The target is a tetratricopeptide repeat protein from Actinomycetes.

Target sequence: MSTDEPTMADIAAAAQAGRDGRRAEARERLTSLWERLGPDGDPLDRVTVAHFLADLQDDAREELAWDERALAAVADLTDDRAQQEHAGLRVRGFLPSLHLNLADVHRRLGDEPAAREHLAAAEAASGDLPDGDYGDLVRSGLAHVRTALEAGSTDPLPTAP

Starting binder: MREEIREMVERFIENAAKGKDPLPYVKFFYYNLLGYPPVSEEEAEEAWEMLMDFLEEHRRANQ

The two are predicted to dock like this:
């Protein structure tokens, strides 16, 4: 088996802890994974860990910080031509959801200009979303954030991904 | 495992088998599956087994 199987298993276990309501445990495990991966770790692993960590934060400013780290990890995929070819497929798949999360967290923090900027970026990247349930989930999230921004709402959305 | 999840995994494997290097796509798919509407521990474990079996079979076929 490849050397990536233990990392995938660790990430899956941490995600499951979060789904079971053990949020503090999930945060601790994912933080440890982030530190072990380091800045040279596989960008897909780093994006995923940071993205899950953002979803586990109760504080919007901490959520924003993790979403920014996730976006930065995606950018690391674009610094290498071979990685750009893989990242073209992988980066495009992550961009709509990452920008959606950034739009929503900036909205909740009251930074409407940043929220609108990220919403536009998510919409521009949405052509890379797959057909089916995942793509539909992200597209629904985009519509909810847009509606909330049009209403001037900073309230949490009733359904979060 | 819910039939919806099984169908997603099977459809993904069918498409990924057409490619030369499925590992990045398996990671992308699995990580997104973990975030798809609450996947149970049993479902995540079964999906993991299906994806790992696929990766091994694909690796053997290309040696």
């Amino acid at each position: 088996m490849s050397t990536d199987e233990p990392t995938m298993a660790d990430i899956a276990a941490a995600a499951q802890a979060g789904r079971d309501g053990r949020r503090a445990e999930a945060r601790e495990r994912l933080t440890s994974l982030w530190e072990r991966l380091g800045p040279d770790g596989d960008p897909l692993d780093r994006v995923t860990v940071a993205h899950f960590l953002a979803d586990l934060q109760d504080d919007a400013r901490e959520e924003l910080a993790w979403d920014e780290r996730a976006l930065a990890a995606v950018a690391d995929l674009t610094d290498d031509r071979a990685q750009q070819e893989h990242a073209g497929l992988r980066v495009r798949g992550f961009l709509p959801s990452l920008h959606l999360n950034l739009a929503d967290v900036h909205r909740r923090l009251g930074d409407e200009p940043a929220a609108r900027e990220h919403l536009a970026a998510a919409e521009a990247a949405s052509g890379d979303l797959p057909d089916g349930d995942y793509g539909d989930l992200v597209r629904s999230g985009l519509a909810h954030v847009r509606t909330a921004l049009e209403a001037g709402s900073t309230d949490p959305l009733p359904t979060a991904p | 495992m819910r039939e919806e999840i099984r169908e997603m995994v099977e459809r993904f494997i069918e498409n990924a088998a057409k490619g030369k290097d499925p590992l990045p796509y398996v990671k992308f798919f699995y990580y997104n599956l973990l975030g798809y509407p609450p996947v149970s521990e049993e479902e995540a474990e079964e999906a993991w087994e299906m994806l790992m079996d696929f990766l091994e079979e694909h690796r053997r076929a290309n040696q």

All structures and binding outcomes here are computational predictions, not measurements.

## Variant 1: K27→F

K27 sits in the binder's second helix. The starting design, our first baseline, has no reliable pose, so its contacts are unknown. Does K27→F undermine the baseline's predicted binding?

Result: Yes, predicted binding weakens. Trading a positive charge for an aromatic ring leaves the pose uncertain, with no contacts to explain the loss.

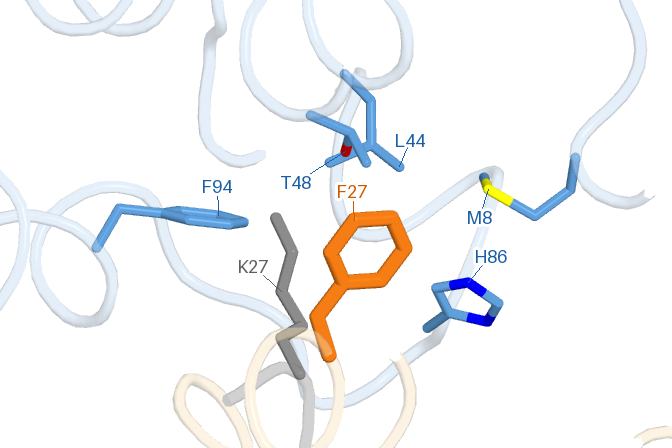
K27→F near target M8, L44 and F94, with the old side chain gray, the new one orange and target residues blue. These views use one predicted model apiece and draw its polar contacts as dashes; the text follows the consensus of the predictions, so the two can differ.

## Variant 2: L34→R

Binder L34, later in helix 2, also has no known partners. What should L34→R do to target engagement?

Result: Probably weaken it. With a charged side chain replacing a hydrophobic one, the binder still finds no convincing placement, and the cause remains open.

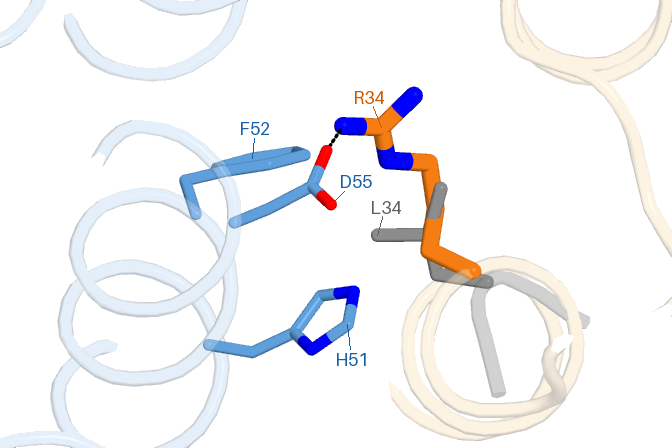
L34→R near target H51, F52 and D55.

## Variant 3: G35→A

Next door in helix 2, G35 has no side chain and no established contacts. How does G35→A change affinity?

Result: Probably raises it. A credible pose appears, with the new methyl group against target F52. Alanine likely both steadies the helix and offers that ring a small nonpolar surface. This becomes the baseline.

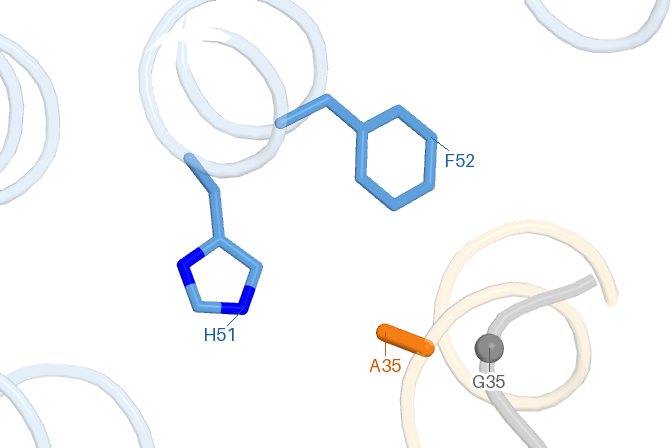
G35→A with target H51 and F52.

## Variant 4: D21→E and L34→V

Binder D21, in a loop, grazes target Q83. Binder L34 rests against target A12 and F52, while its backbone hydrogen-bonds to target R19. Do D21→E and L34→V strengthen the binder's hold?

Result: No, predicted binding gets weaker, and the pose turns uncertain. Valine is shorter and less suited to a helix, but either change could be responsible.

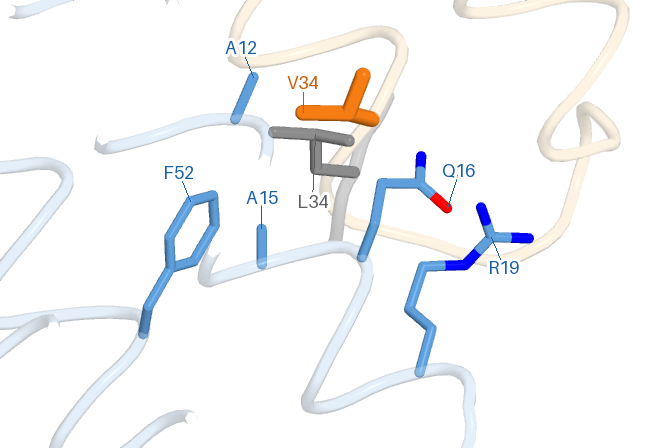
L34→V with target A12, R19 and F52.

## Variant 5: F12→A

In the binder's first helix, F12 leans on target L89. Does F12→A undercut what the baseline does well?

Result: No, it is predicted to keep pace. The binder shifts, leaving alanine just brushing target D133 and giving up contacts with target Q83, H86 and A87. The ring appears dispensable, but with no gain the baseline stays.

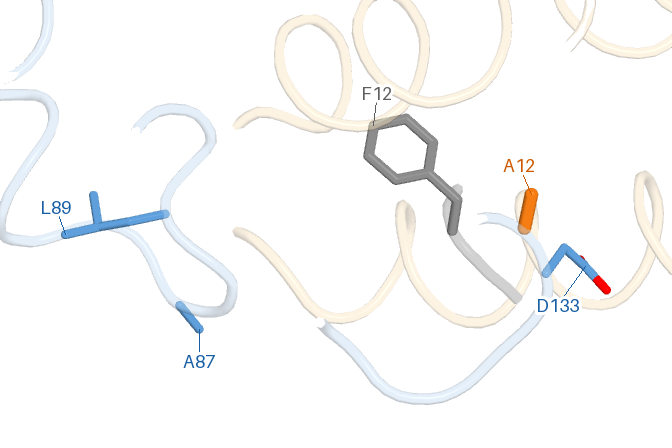
F12→A with target A87, L89 and D133.

## Variant 6: N15→D

Also in helix 1, binder N15 lies against target H86 and A87. What consequence should we expect from N15→D?

Result: Probably weaker engagement. No dependable pose survives. Aspartate has nearly the same shape as asparagine, so its negative charge may be unwelcome on this already acidic target.

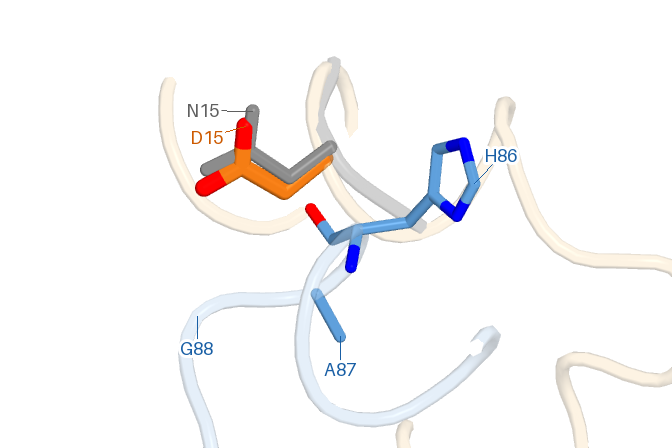
N15→D near target H86, A87 and G88.

## Variant 7: A35→T

Binder A35 sits against target F52. How does A35→T affect affinity?

Result: Probably leaves it about the same. Threonine only skims target H51 and F52. The site seems to tolerate a slightly larger, more polar residue without rewarding it, so alanine stays.

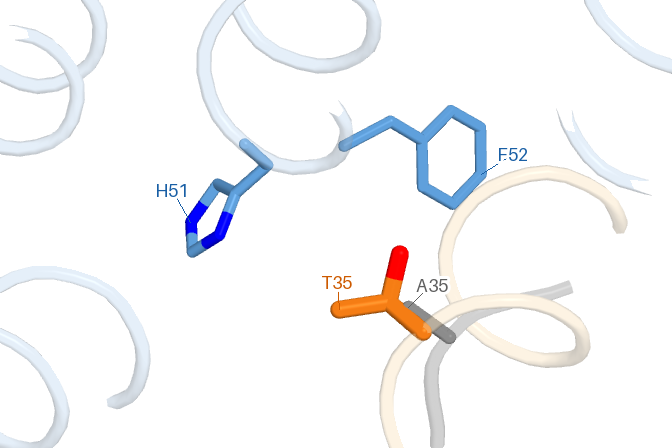
A35→T with target H51 and F52.

## Variant 8: P24→I

Near the start of the binder's helix 2, P24 makes glancing contact with target L44. Does P24→I tighten the grip?

Result: No, predicted binding gets much weaker, and the pose can no longer be trusted. Such a faint contact hardly explains the drop. Proline's rigid ring may instead help shape the start of the helix.

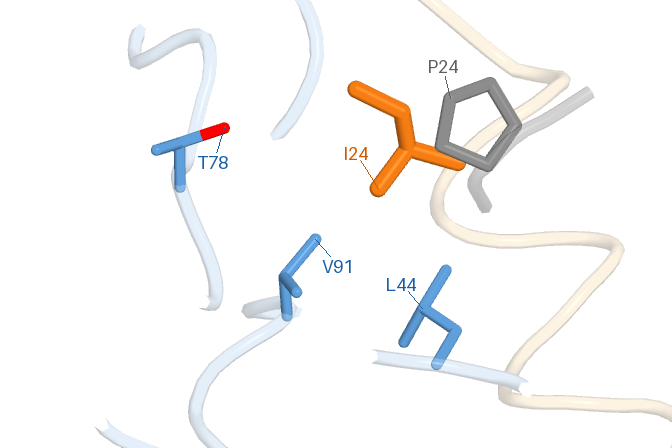
P24→I near target L44, T78 and V91.

## Variant 9: W48→L

In the binder's third helix, W48 covers target E5, M8 and A9. Does W48→L undermine the baseline?

Result: No, it is predicted to build on it. Leucine keeps M8 and A9 while releasing E5. Elsewhere, binder Y25 gains a hydrogen bond to target D79, and binder N15, E41 and M52 shed some packing. A smaller hydrophobe may sit more comfortably against this target helix. L48 joins the baseline.

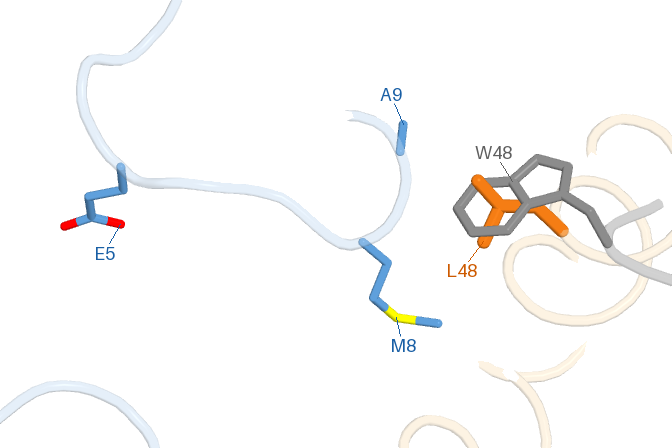
W48→L with target E5, M8 and A9.

## Variant 10: A44→T

Binder A44, in helix 3, just reaches target Q16. What do you expect A44→T to do to engagement?

Result: Probably weaken it. Threonine hydrogen-bonds to Q16, and binder F28 and Y31 gain packing, but contacts with target D79, Q83 and H86 disappear. The new bond may not repay the cost of putting a branched residue in a helix.

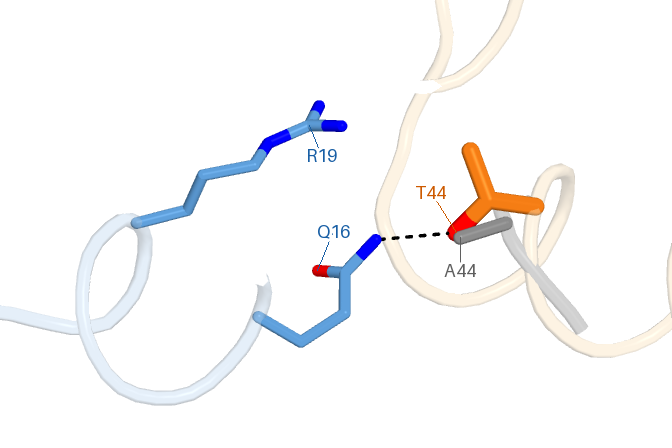
A44→T with target Q16 and R19.

## Variant 11: Y25→S

Y25, in the binder's helix 2, hydrogen-bonds to target D79 and the backbone of D80, and nestles among Q83, Q84, A87, L89 and V91. How does Y25→S change affinity?

Result: Probably raises it. Serine hydrogen-bonds to target R90, and the binder repositions. Binder L23 and K27 now meet target D4, with K27 forming a salt bridge, while binder F12, K18 and K20 lose contacts. Despite its many partners, tyrosine may have held the binder in a less favorable position. S25 is carried forward.

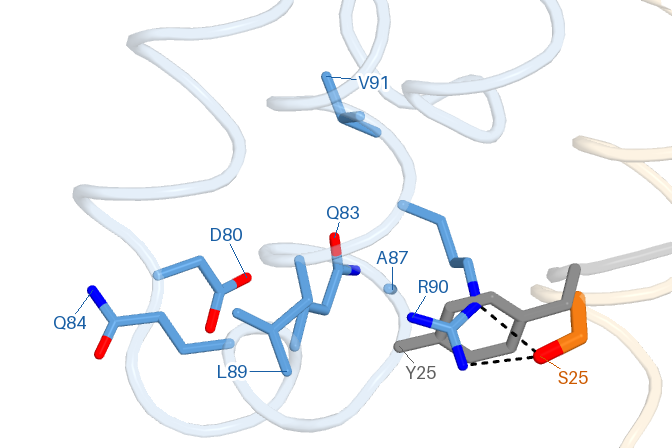
Y25→S with target Q83, Q84, L89 and R90.

## Variant 12: P24→G

In the current baseline, binder P24 rests on target H86 and A87. Does P24→G strengthen the hold?

Result: No, predicted binding falls sharply. Glycine barely reaches target L44 and R90, and the pose moves. Binder V26 picks up target M8, but the contacts with target D4 are lost, salt bridge included. With both a bulky and a tiny replacement faring badly, proline's backbone constraint looks important.

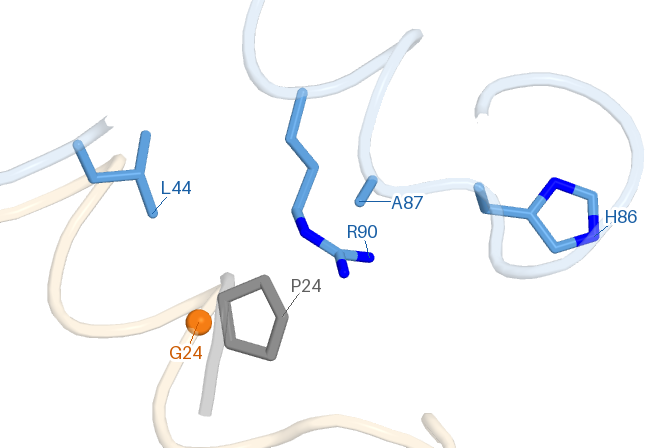
P24→G with target L44, H86, A87 and R90.

## Variant 13: P37→V and R59→K

Neither binder P37, in the loop after helix 2, nor R59, in helix 3, touches the target consistently. Do P37→V and R59→K set the baseline back?

Result: No, they are predicted to improve on it. V37 grazes target R19, K59 makes no lasting contact, and binder A35 regains its packing against target F52. A freer loop might help helix 2 settle, but the two changes cannot be judged separately. Both are kept.

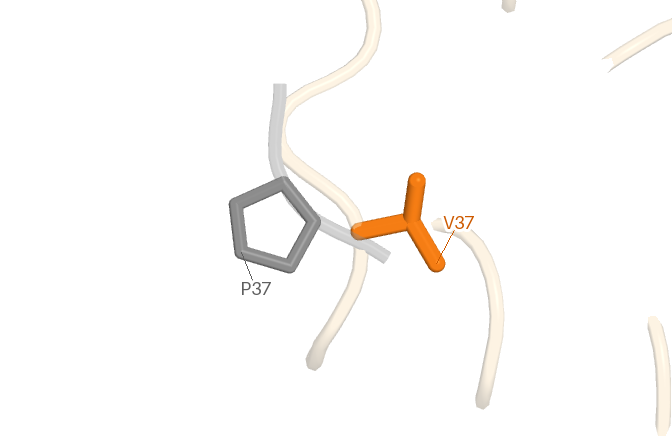
P37→V, with no target residue close enough to draw.

## Variant 14: L48→I

Binder L48 presses against target M8 and A9. What is the likely consequence of L48→I?

Result: Probably much weaker engagement. Isoleucine keeps M8 but loses A9. New hydrogen bonds, from binder N32 to target Y134 and binder Y36 to target S97, do not compensate. Shape seems decisive: isoleucine is as large as leucine but branches nearer the backbone, which may spoil the fit.

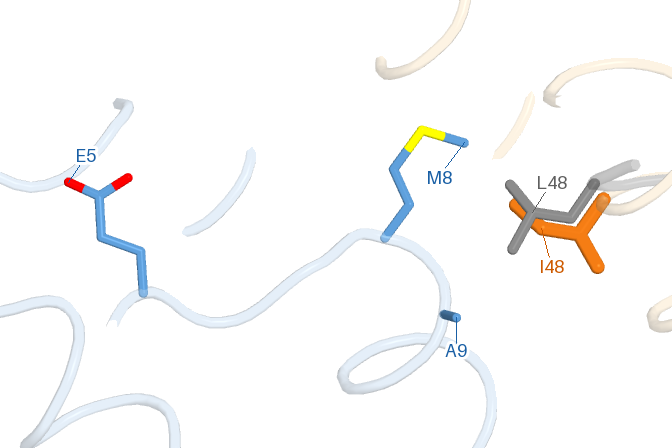
L48→I with target E5, M8 and A9.

## Variant 15: M52→Q

One turn along helix 3, binder M52 lies across target E5 and M8. How does M52→Q alter affinity?

Result: Probably lowers it. Glutamine loses M8 and only brushes E5. Although similar in length, its polar amide is likely a poorer partner for the target's hydrophobic methionine.

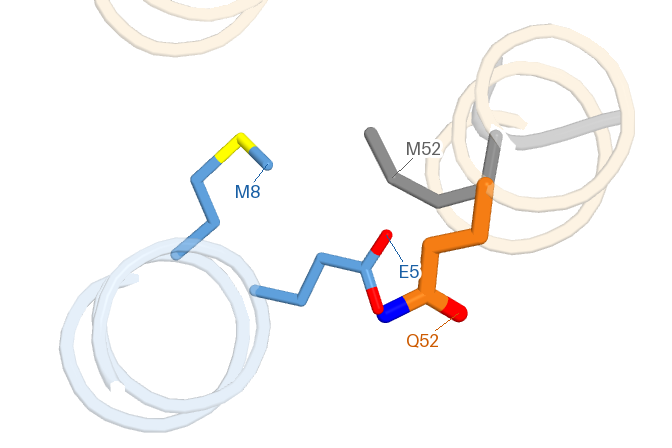
M52→Q with target E5 and M8.

## Variant 16: Y30→F and M52→Q

Binder Y30, in helix 2, contacts target M8 and A12, while binder M52 contacts target E5 and M8. Do Y30→F and M52→Q together strengthen binding?

Result: No, predicted binding gets weaker. F30 keeps both of tyrosine's partners, and Q52 again loses M8. Since M52→Q is unfavorable alone, it could account for the decline, so this says little against phenylalanine.

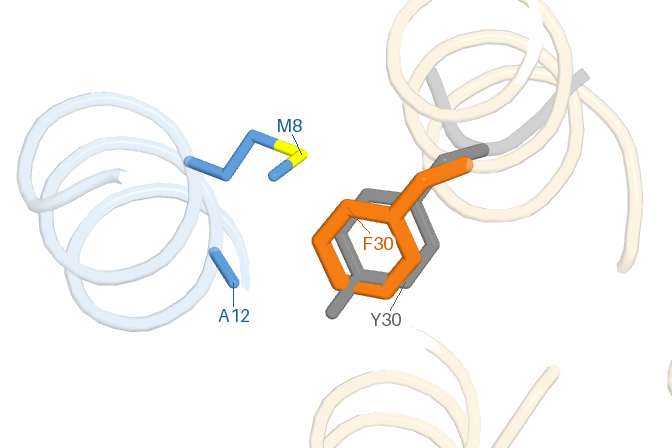
Y30→F with target M8 and A12.

## Variant 17: Y31→R

In helix 2, binder Y31 fits among target M8, I11, L44 and T48 and hydrogen-bonds to target D45. Does Y31→R undermine the baseline's hold?

Result: Yes, predicted binding suffers badly, and no reliable pose remains. Arginine could in principle pair with D45, but it probably cannot replace an aromatic ring in these largely nonpolar surroundings.

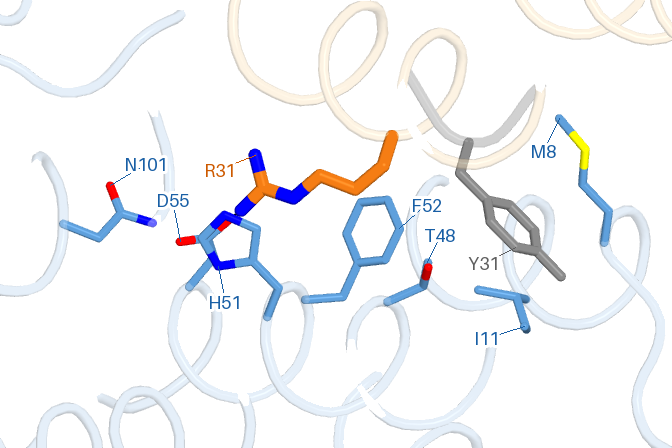
Y31→R near target M8, I11, T48 and F52.

## What this target wants

The best design is variant 13, which carries Y25→S, G35→A, P37→V, W48→L and R59→K. It has a confidently modelled interface and is predicted to bind far better than the start.

Final binder: MREEIREMVERFIENAAKGKDPLPSVKFFYYNLLAYVPVSEEEAEEALEMLMDFLEEHKRANQ

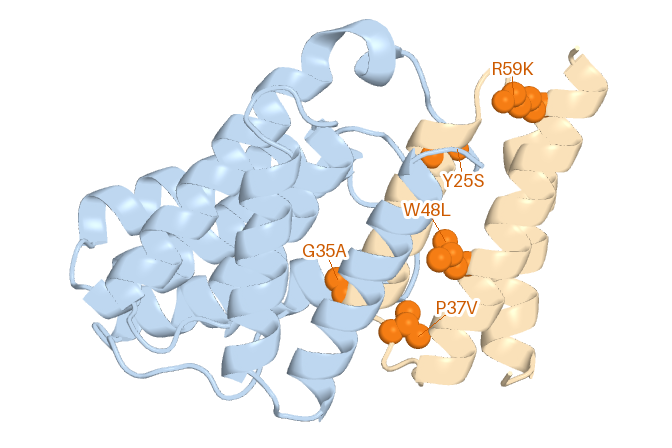
The final complex, with the target pale blue, the binder pale orange and side chains that differ from the start as orange spheres.

The predictions favor hydrophobic cover around target M8, supplied by binder Y30, Y31, L48 and M52. Position 31 suits tyrosine, which combines packing with a hydrogen bond to target D45. Position 48 prefers leucine to tryptophan or isoleucine, and position 52 prefers methionine to glutamine.

Helix 2 carries most of the modelled interface. Binder K27 supplies a positive charge for salt bridges with target D4, D42 and D45, and L23 also rests on D4. Aromatic binder residues reach further hydrophobic patches: F28 meets target L89, G93 and F94, and Y36 meets target Y134, L137 and P161. Binder L34 lies on target A12, and the backbones of L34 and V39 hydrogen-bond to target R19 and Q16, respectively.

The predictions also favor proline at binder position 24, serine over tyrosine at 25, and a small side chain such as alanine at 35, facing target F52. They argue against replacing P24, putting arginine at 31, or introducing aspartate at 15 or threonine at 44. Extra contacts alone are a poor guide here, since several variants gain hydrogen bonds and still lose predicted affinity.